# Reading a nanobody interface on a MOSC domain-containing protein

Our target is a MOSC domain-containing protein from Hyphomicrobiales, or possibly one domain of it: MIEITIFPMRSLPDGSATIAERPIDPEFWDVLVQDDNGELLDEKEDLETYGAAEAAVGLFLLKYPDASVDYH

Our starting binder is a nanobody: EVQLVESGGGLVQPGGSLRLSCAASGFTDSNYAMSWVRQAPGKGLEWIGYINHKFYYYYNPSLKSLVTISRDNSKNTLYLQMNSLRAEDTATYYCARDDYDKGKRAYWGQGTTVTVSS

This is the structural model for those sequences.
């Protein structure tokens, strides 16, 4: 089953970024579309709001209508 | 030529820790999206995490508390730190690189085997 995941993200001092976990507040959101093996099929990065991430999920569901959505 | 060589596998006790390495040659690893993936005996592939060309790190949510991916650019090497290992983490661990022309996970290392057993 194709899976669409919203990842809350934060920047690191060296210019990299990773998942923002509590208690760290997210700075931006990335949406990844992955197959059963976790292979990346599609993505939308650097979304400034959670609502933008939800909109990206909606667009991905048009392209991958059978995908499940995992809110991270 | 593009080569990926995993190392650091071995036998560990439950609850133990292990750091795996993926030494890259023939390319600069920071220019490419790379993955850690594992395969337990008799099972399919399970992704562990990605690092993309912008140095964004993503983890499989089911493994996030157990693993950390890092990179040492001076050694062109990607690492996988694993903690609190369980018997179900017994698998062959691979690193893989995407390719613009050949697609996702186009190049793989030989794998390094981790066995978690008393």
């Amino acid at each position: 089953m194709i899976e669409i995941t919203i990842f809350p993200m934060r920047s690191l001092p060296d210019g990299s970024a990773t998942i923002a976990e509590r208690p760290i507040d997210p700075e931006f959101w990335d949406v990844l579309v992955q197959d059963d093996n976790g292979e990346l099929l599609d993505e939308k990065e650097d979304l400034e709001t959670y609502g933008a991430a939800e909109a990206a999920v909606g667009l991905f569901l048009l392209k991958y209508p059978d995908a499940s959505v995992d809110y991270h | 030529e593009v080569q990926l060589v995993e190392s650091g596998g071995g036998l560990v006790q439950p609850g133990g820790s292990l750091r795996l390495s993926c030494a890259a040659s023939g390319f600069t690893d920071s220019n490419y999206a790379m993955s850690w993936v594992r395969q337990a005996p008799g099972k399919g592939l399970e992704w562990i995490g990605y690092i993309n060309h912008k140095f964004y790190y993503y983890y499989n949510p089911s493994l996030k508390s157990l693993v950390t991916i890092s990179r040492d650019n001076s050694k062109n090497t990607l690492y996988l730190q694993m903690n609190s290992l369980r018997a179900e983490d017994t698998a062959t661990y691979y690193c893989a690189r995407d390719d613009y022309d050949k697609g996702k996970r186009a190049y793989w290392g030989q794998g390094t085997t981790v066995t978690v057993s008393s």

Every structure and binding effect we discuss is computed, and none has been measured. Residues are numbered sequentially along each chain, without an antibody numbering scheme.

The site spans several target strands and their neighboring loops. It offers hydrophobic side chains, including Phe7, Met9, Ile19, Phe28, Leu32 and Leu40, among acidic ones such as Glu21, Asp30, Glu39, Glu45 and Asp46. The binder's CDR2 loop lies across the strands and pairs its backbone with target Ala17, while CDR3 and part of the framework meet the target loop around Gly38. Each trial alters the best design so far, which at first is the starting binder.

## Trial 1

What is the expected binding outcome of Tyr58→Phe + Lys104→Gly? Probably greatly diminished binding.

Binder Tyr58, in CDR2, rests against target Phe7, Met9 and Leu32 and hydrogen-bonds to Asp30. Phenylalanine keeps the ring but lacks the hydroxyl for that bond. In CDR3, glycine removes the side chain that lies against target Glu39. The variant cannot be placed reliably on the target, and either loss could be responsible.

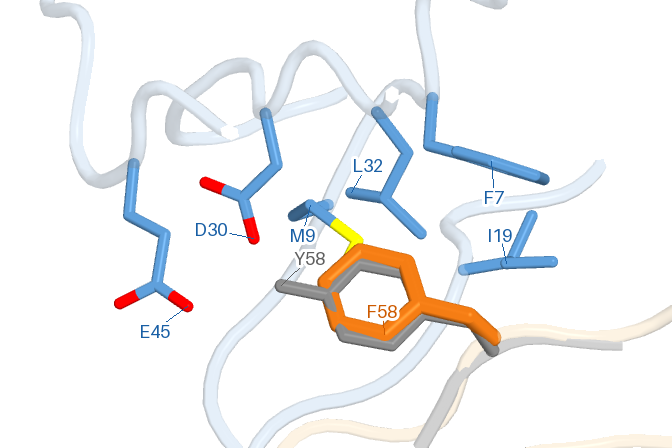
Tyr58→Phe, laid onto the earlier pose near target Phe7, Met9, Asp30 and Leu32, with the old side chain gray, the new one orange and target residues blue. In every panel, a dashed line is a polar contact in that particular model; some don't hold up in repeat predictions, and the text doesn't count them.

## Trial 2

Hypothetically, would Tyr59→Gly + Arg105→Phe make this binder worse at binding the target or better? Far worse, by prediction.

In CDR2, Tyr59 leans on target Ile19. In CDR3, Arg105 hydrogen-bonds to the backbone of target Asn37 and Gly38 and touches Glu39. Glycine removes a ring and loosens the chain, while phenylalanine takes a positive charge away from an acidic loop. No dependable pose emerges to show which matters more.

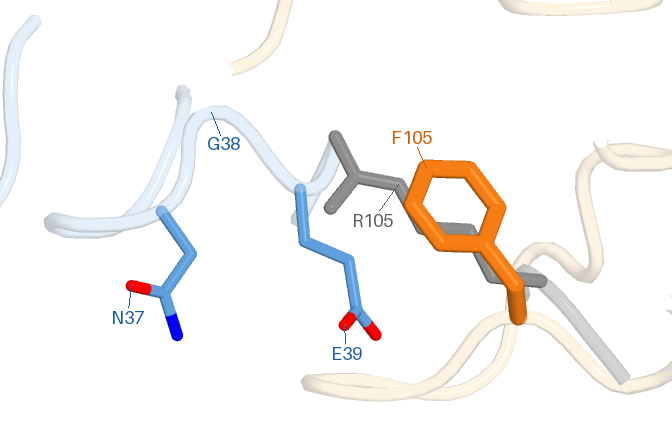
Arg105→Phe, overlaid on the earlier pose beside target Asn37, Gly38 and Glu39.

## Trial 3

Weaker or stronger: the binder with Phe55→Arg + Tyr58→His? Predicted to be much weaker.

Binder Phe55, in CDR2, touches target Ser16 and bonds to Ala17 through its backbone, as arginine could in principle. Histidine at 58 is smaller and more polar than tyrosine, so it may cover the hydrophobic patch poorly and fall short of target Asp30. That remains an inference, since the variant's position is uncertain.

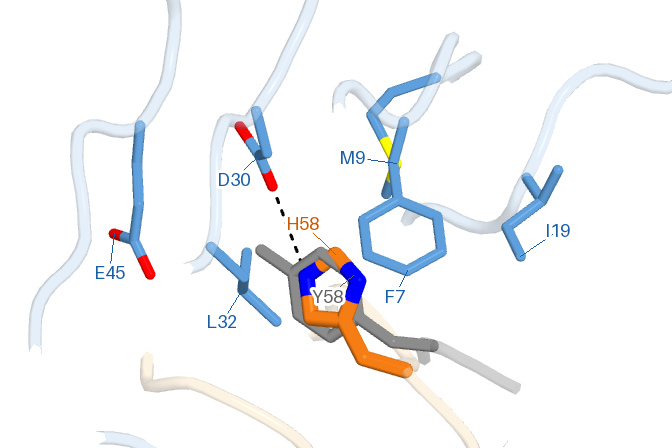
Tyr58→His among target Phe7, Met9, Asp30 and Leu32.

## Trial 4

What should we expect from Tyr50→Asn + Tyr56→Leu? Probably a large loss of binding.

Both positions belong to CDR2. Tyr50 contacts target Leu40, while Tyr56 fits against target Met9, Ala17, Phe28 and Asp30 and hydrogen-bonds to Asp46. Asparagine offers little hydrophobic surface, and leucine offers an acid no hydrogen bond. Without a trustworthy model of the complex, we cannot separate these costs.

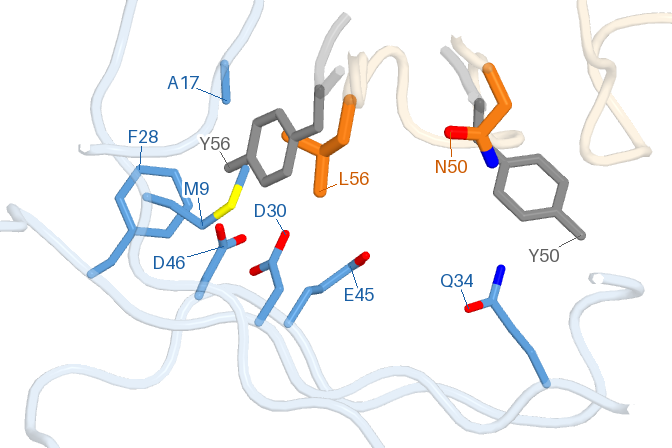
Tyr50→Asn + Tyr56→Leu with target Met9, Phe28, Gln34 and Asp46.

## Trial 5

Would Phe55→Asn + Tyr56→His make predicted binding worse or better? Neither, to any clear degree.

Binder Asn55 keeps the contact with target Ser16 and the backbone bond to Ala17, suggesting that a ring is optional here. His56 still meets target Met9, Ala17 and Phe28, and hydrogen-bonds to Asp30 in place of Asp46. A polar ring seems able to serve this mixed surface. We keep the starting design.

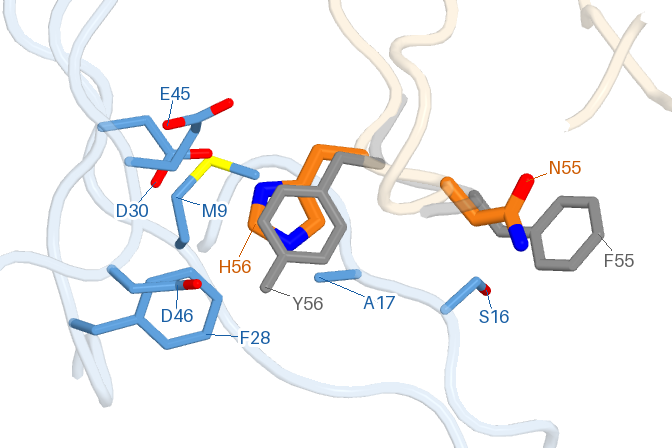
Phe55→Asn + Tyr56→His near target Ser16, Ala17, Phe28 and Asp30.

## Trial 6

Weaker or stronger: the binder with Tyr59→His + Arg105→Tyr? About the same, as modelled.

Binder His59 stays against target Ile19 and adds a hydrogen bond to Glu21. Tyr105 bonds to the target backbone at Gly38 and Glu39. Unlike the replacements in trial 2, these preserve both packing and hydrogen bonding, which may explain why they are tolerated. Neither is carried forward.

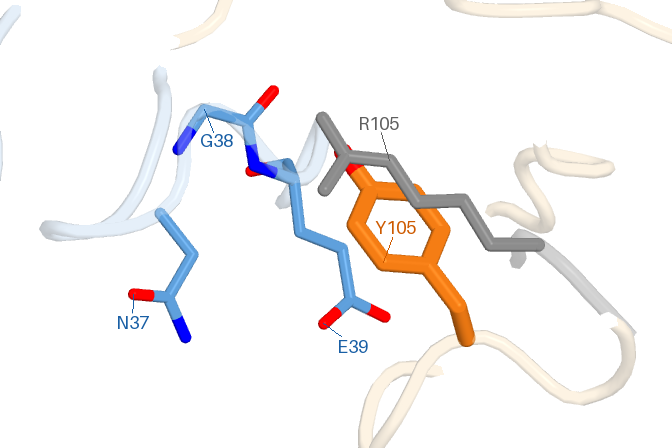
Arg105→Tyr beside target Asn37, Gly38 and Glu39.

## Trial 7

What is the expected binding outcome of Tyr50→Met + Tyr100→Ser? Probably improved binding.

Binder Met50 keeps the contact with target Leu40, a natural partner for a flexible hydrophobic chain. Position 100, in CDR3, has no lasting target contact before or after. Elsewhere, binder Lys54 gains packing against target Glu45, while binder Tyr57 loses a backbone hydrogen bond to target Thr18. These mixed shifts do not explain the gain. Both substitutions enter the best design so far.

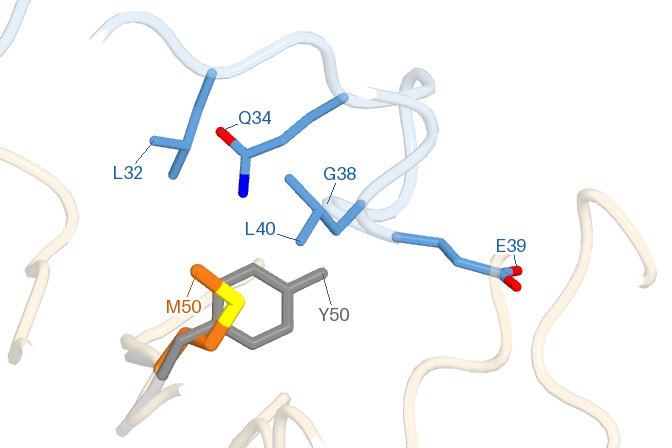
Tyr50→Met near target Leu32, Gln34 and Leu40.

## Trial 8

Hypothetically, would Ala33→Gly + Met50→Tyr make this binder worse or better? Neither: computed binding is about level.

Position 33, in CDR1, makes no steady target contact with either side chain. The restored Tyr50 meets target Leu40 as methionine does, and binder Tyr57 recovers its bond to target Thr18. Either large side chain appears workable at 50, although the glycine could mask a difference. We stay with the trial 7 design.

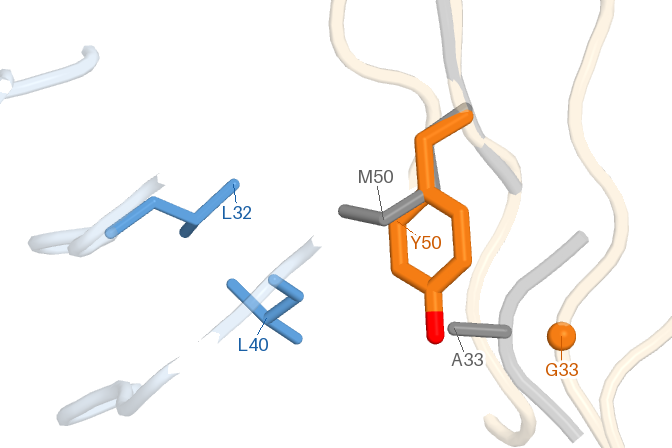
Ala33→Gly + Met50→Tyr with target Leu32 and Leu40.

## Trial 9

Weaker or stronger: the binder with Ala33→Gly + Asp101→Ser? Stronger, the prediction says.

Neither position holds a steady target contact, before or after. Removing an aspartate from CDR3 may ease repulsion from the acidic site, or the loops may settle differently. Binder Lys104 now lies against target Glu39 and Leu40, and binder Lys64 reaches target Ile19, though backbone hydrogen bonds to target Glu39 are lost. Trial 8 also changes position 50, so it cannot isolate the serine's effect. We carry both substitutions forward.

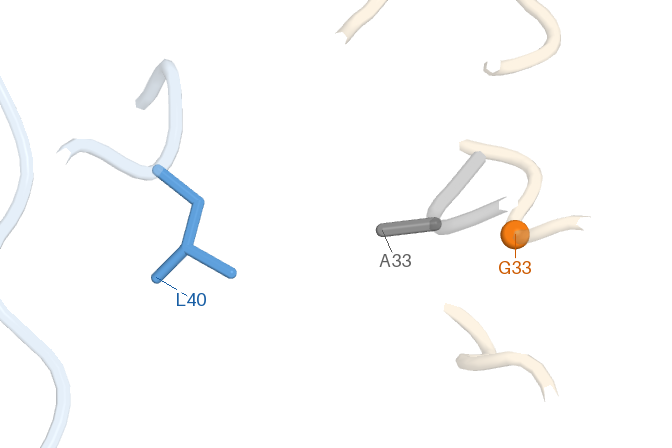
Ala33→Gly shown with target Leu40.

## Trial 10

What binding outcome do we expect from Tyr56→Phe + Tyr59→Phe? Probably diminished binding.

Each CDR2 ring loses its hydroxyl. Phe59 still touches target Ile19. Phe56 keeps target Met9, Ala17 and Phe28 but gives up Asp30 and the hydrogen bond to Asp46. Losing those acidic partners is a plausible cause, though position 59 may contribute. The trial 9 design stands.

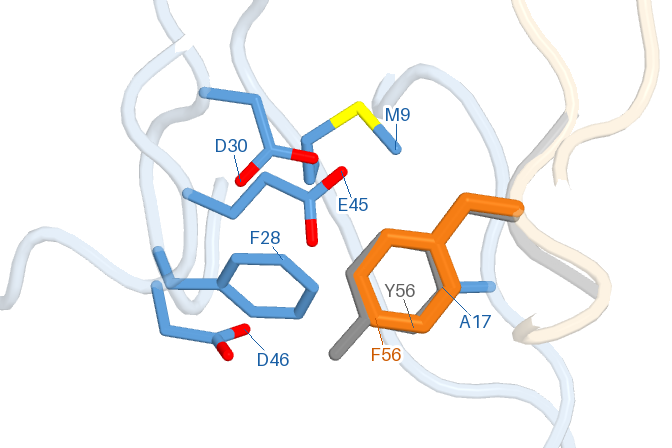
Tyr56→Phe among target Met9, Phe28, Asp30 and Asp46.

## Trial 11

Would Asn52→Val + Tyr58→Phe make modelled binding worse or better? Much worse.

In CDR2, Asn52 hydrogen-bonds to target Glu45, and Tyr58 does the same with target Asp30. The replacements are similar in size, but neither side chain can make such a bond, and no convincing pose results. Phe58 has now appeared in two steep declines, which points toward the hydroxyl without isolating it.

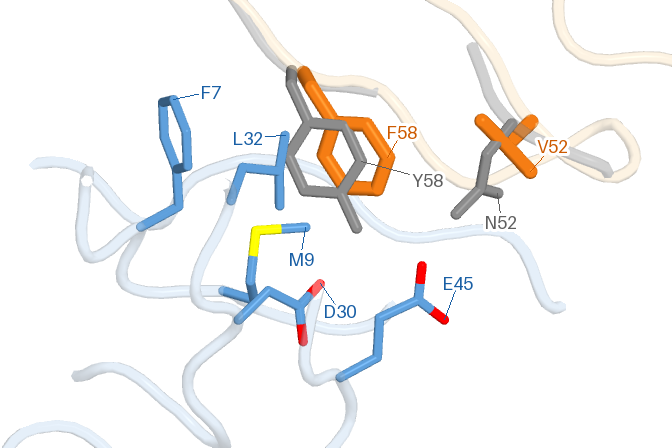
Asn52→Val + Tyr58→Phe, superimposed on the earlier pose near target Asp30, Leu32 and Glu45.

## Trial 12

Weaker or stronger: the binder with Tyr56→Arg + Tyr57→Thr? Predicted to be weaker.

Binder Arg56 forms salt bridges with target Asp30, Glu45 and Asp46. However, it leaves target Met9, and binder Lys54 loses its own bridge to target Asp46. Next door in CDR2, Thr57 keeps the backbone bond to target Ala17 but no longer covers Thr18. The new charge pairs apparently fail to offset the losses.

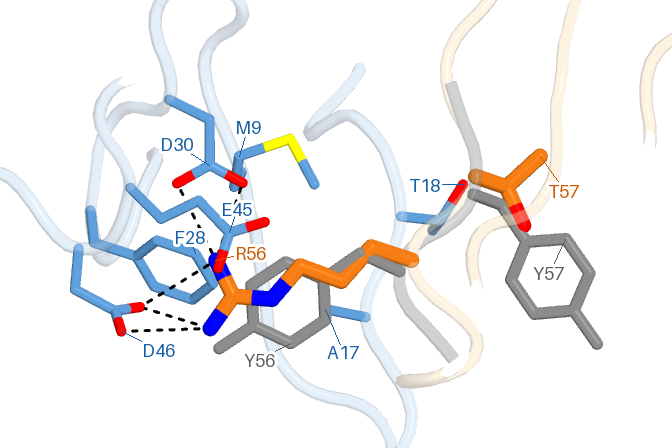
Tyr56→Arg + Tyr57→Thr with target Thr18, Asp30, Glu45 and Asp46.

## Trial 13

What is the expected binding outcome of Phe55→Gly + Tyr56→Arg? Probably little change.

Binder Gly55 loses touch with target Ser16 yet retains the bond to Ala17, which needs no side chain. Arg56 makes the same salt bridges as in trial 12. The contrast suggests that keeping Tyr57 helps, or that glycine helps accommodate arginine. We still keep the trial 9 design.

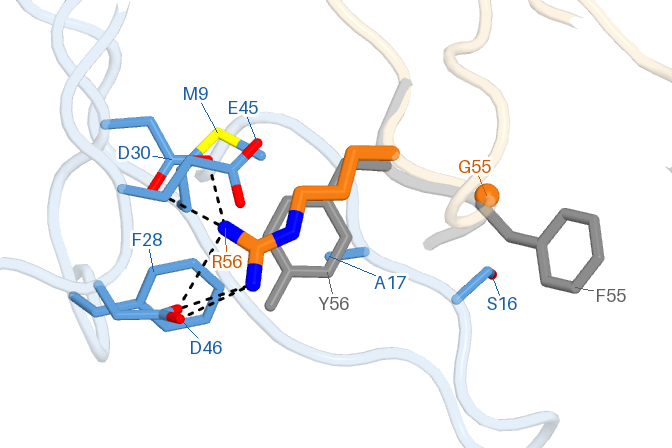
Phe55→Gly + Tyr56→Arg near target Ser16, Ala17, Asp30, Glu45 and Asp46.

## Trial 14

Hypothetically, would Asp29→Phe + Asn31→Asp make this binder worse or better? Better, as computed.

Neither CDR1 position makes steady contact with the target in either design. The new contacts appear in CDR3: binder Asp98 meets target Leu40, binder Ser100 meets target Leu41, and binder Arg105 forms a salt bridge with target Asp35. Some packing on target Ile19 and Glu39 is lost. Perhaps CDR1 influences how CDR3 sits, but the contacts do not show how. Both substitutions join the best design so far.

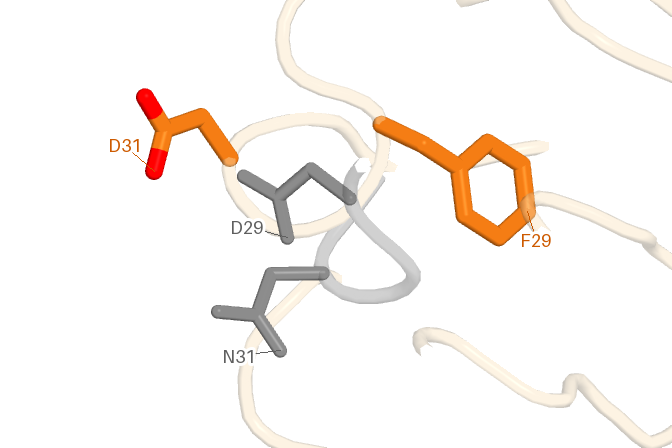
Asp29→Phe + Asn31→Asp, with no target residue close enough to be drawn.

## Trial 15

Weaker or stronger: the binder with Tyr56→Arg + Lys102→Gly? Far weaker, by prediction.

Arg56 again pairs with the target's acids, but now loses target Met9, Ala17 and Phe28 altogether. Position 102, in CDR3, has no steady contact either way, yet that loop lets go of target Leu41 and Asp35. Glycine may unsettle the loop, and the lost packing at 56 may add to the cost. Arginine's result seems to depend on its surroundings.

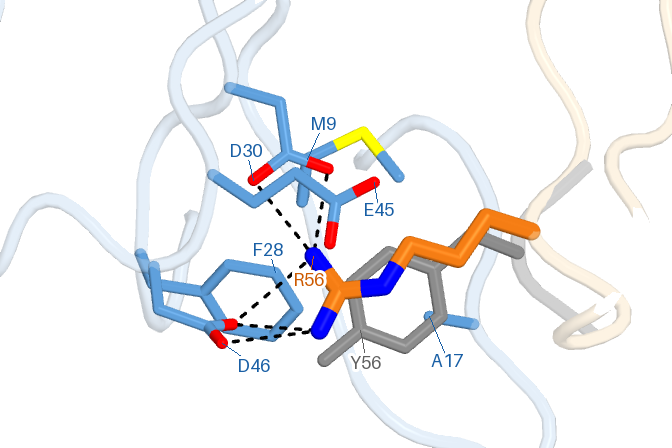
Tyr56→Arg among target Met9, Phe28, Asp30, Glu45 and Asp46.

## Trial 16

What should we expect from Tyr56→Phe + Tyr58→Pro? Probably sharply diminished binding.

Together these remove the hydroxyls that bond to target Asp46 and Asp30. Proline also takes away the aromatic ring covering target Phe7, Met9 and Leu32, and may distort the backbone beside binder Tyr57. This is chemical reasoning only, because the variant has no reliable pose.

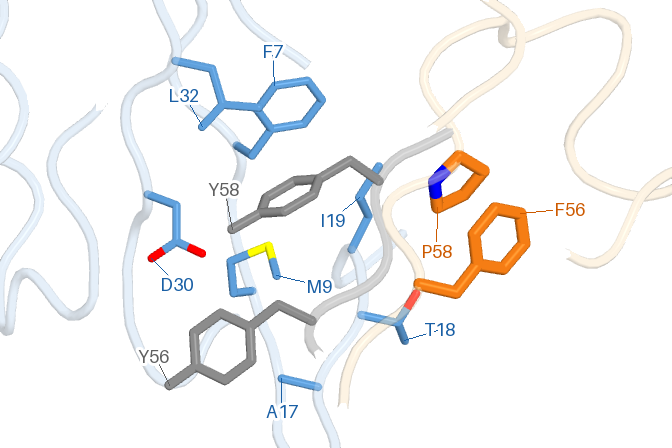
Tyr56→Phe + Tyr58→Pro, laid onto the earlier pose near target Phe7, Met9, Ala17 and Asp30.

## Trial 17

Would Tyr59→Arg + Ser100→Asp make predicted binding worse or better? Far worse.

By now binder Tyr59 only grazes the target around Ile19, while binder Ser100 sits against target Leu40 and Leu41. Both substitutions bring charge toward hydrophobic residues, and aspartate may also be repelled by the acidic site. The modelled complex is too uncertain to apportion blame.

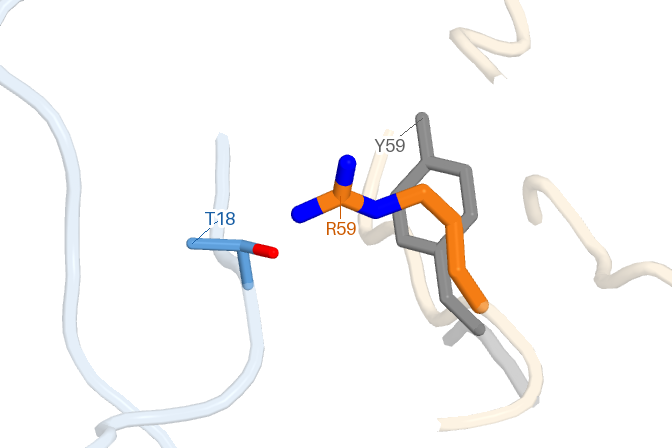
Tyr59→Arg, overlaid on the earlier pose beside target Thr18.

## What this target wants

The best design overall comes from trial 14 and is predicted to bind far better than the start. It carries Asp29→Phe + Asn31→Asp + Ala33→Gly + Tyr50→Met + Tyr100→Ser + Asp101→Ser.

Its sequence is: EVQLVESGGGLVQPGGSLRLSCAASGFTFSDYGMSWVRQAPGKGLEWIGMINHKFYYYYNPSLKSLVTISRDNSKNTLYLQMNSLRAEDTATYYCARDDSSKGKRAYWGQGTTVTVSS

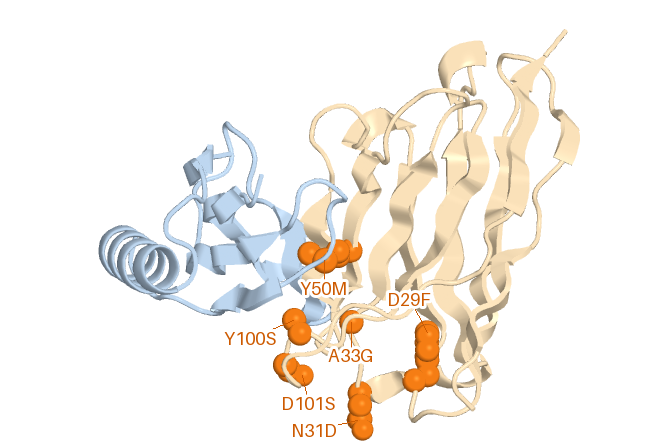
The final complex, with the target pale blue, the binder pale orange and side chains that differ from the start as orange spheres.

The predictions favor a CDR2 that combines hydrophobic packing with hydrogen bonds to acids. Binder Tyr58 does both, and every pair of substitutions that replaces it fares far worse. Tyrosine also suits position 56, where histidine is tolerated in one pairing and arginine is unreliable. Binder positions 55 and 57 hold target Ala17 through the backbone; 55 can accept small residues, while the ring at 57 adds packing. Binder Asn52 and Lys54 supply polar and positive partners for target Glu45, and position 50 suits methionine or tyrosine against target Leu40.

In CDR3, the favored design has small, neutral serines at 100 and 101 and a hydrogen-bonding side chain, arginine, at 105. Positions away from direct contact deserve attention too, since every predicted gain involves at least one.

Because the substitutions come in pairs, the cautions are tentative. The predictions argue against stripping the hydroxyls from 56 and 58, putting proline at 58 or glycine or arginine at 59, trading CDR3 lysines for glycine, and placing an acid at 100.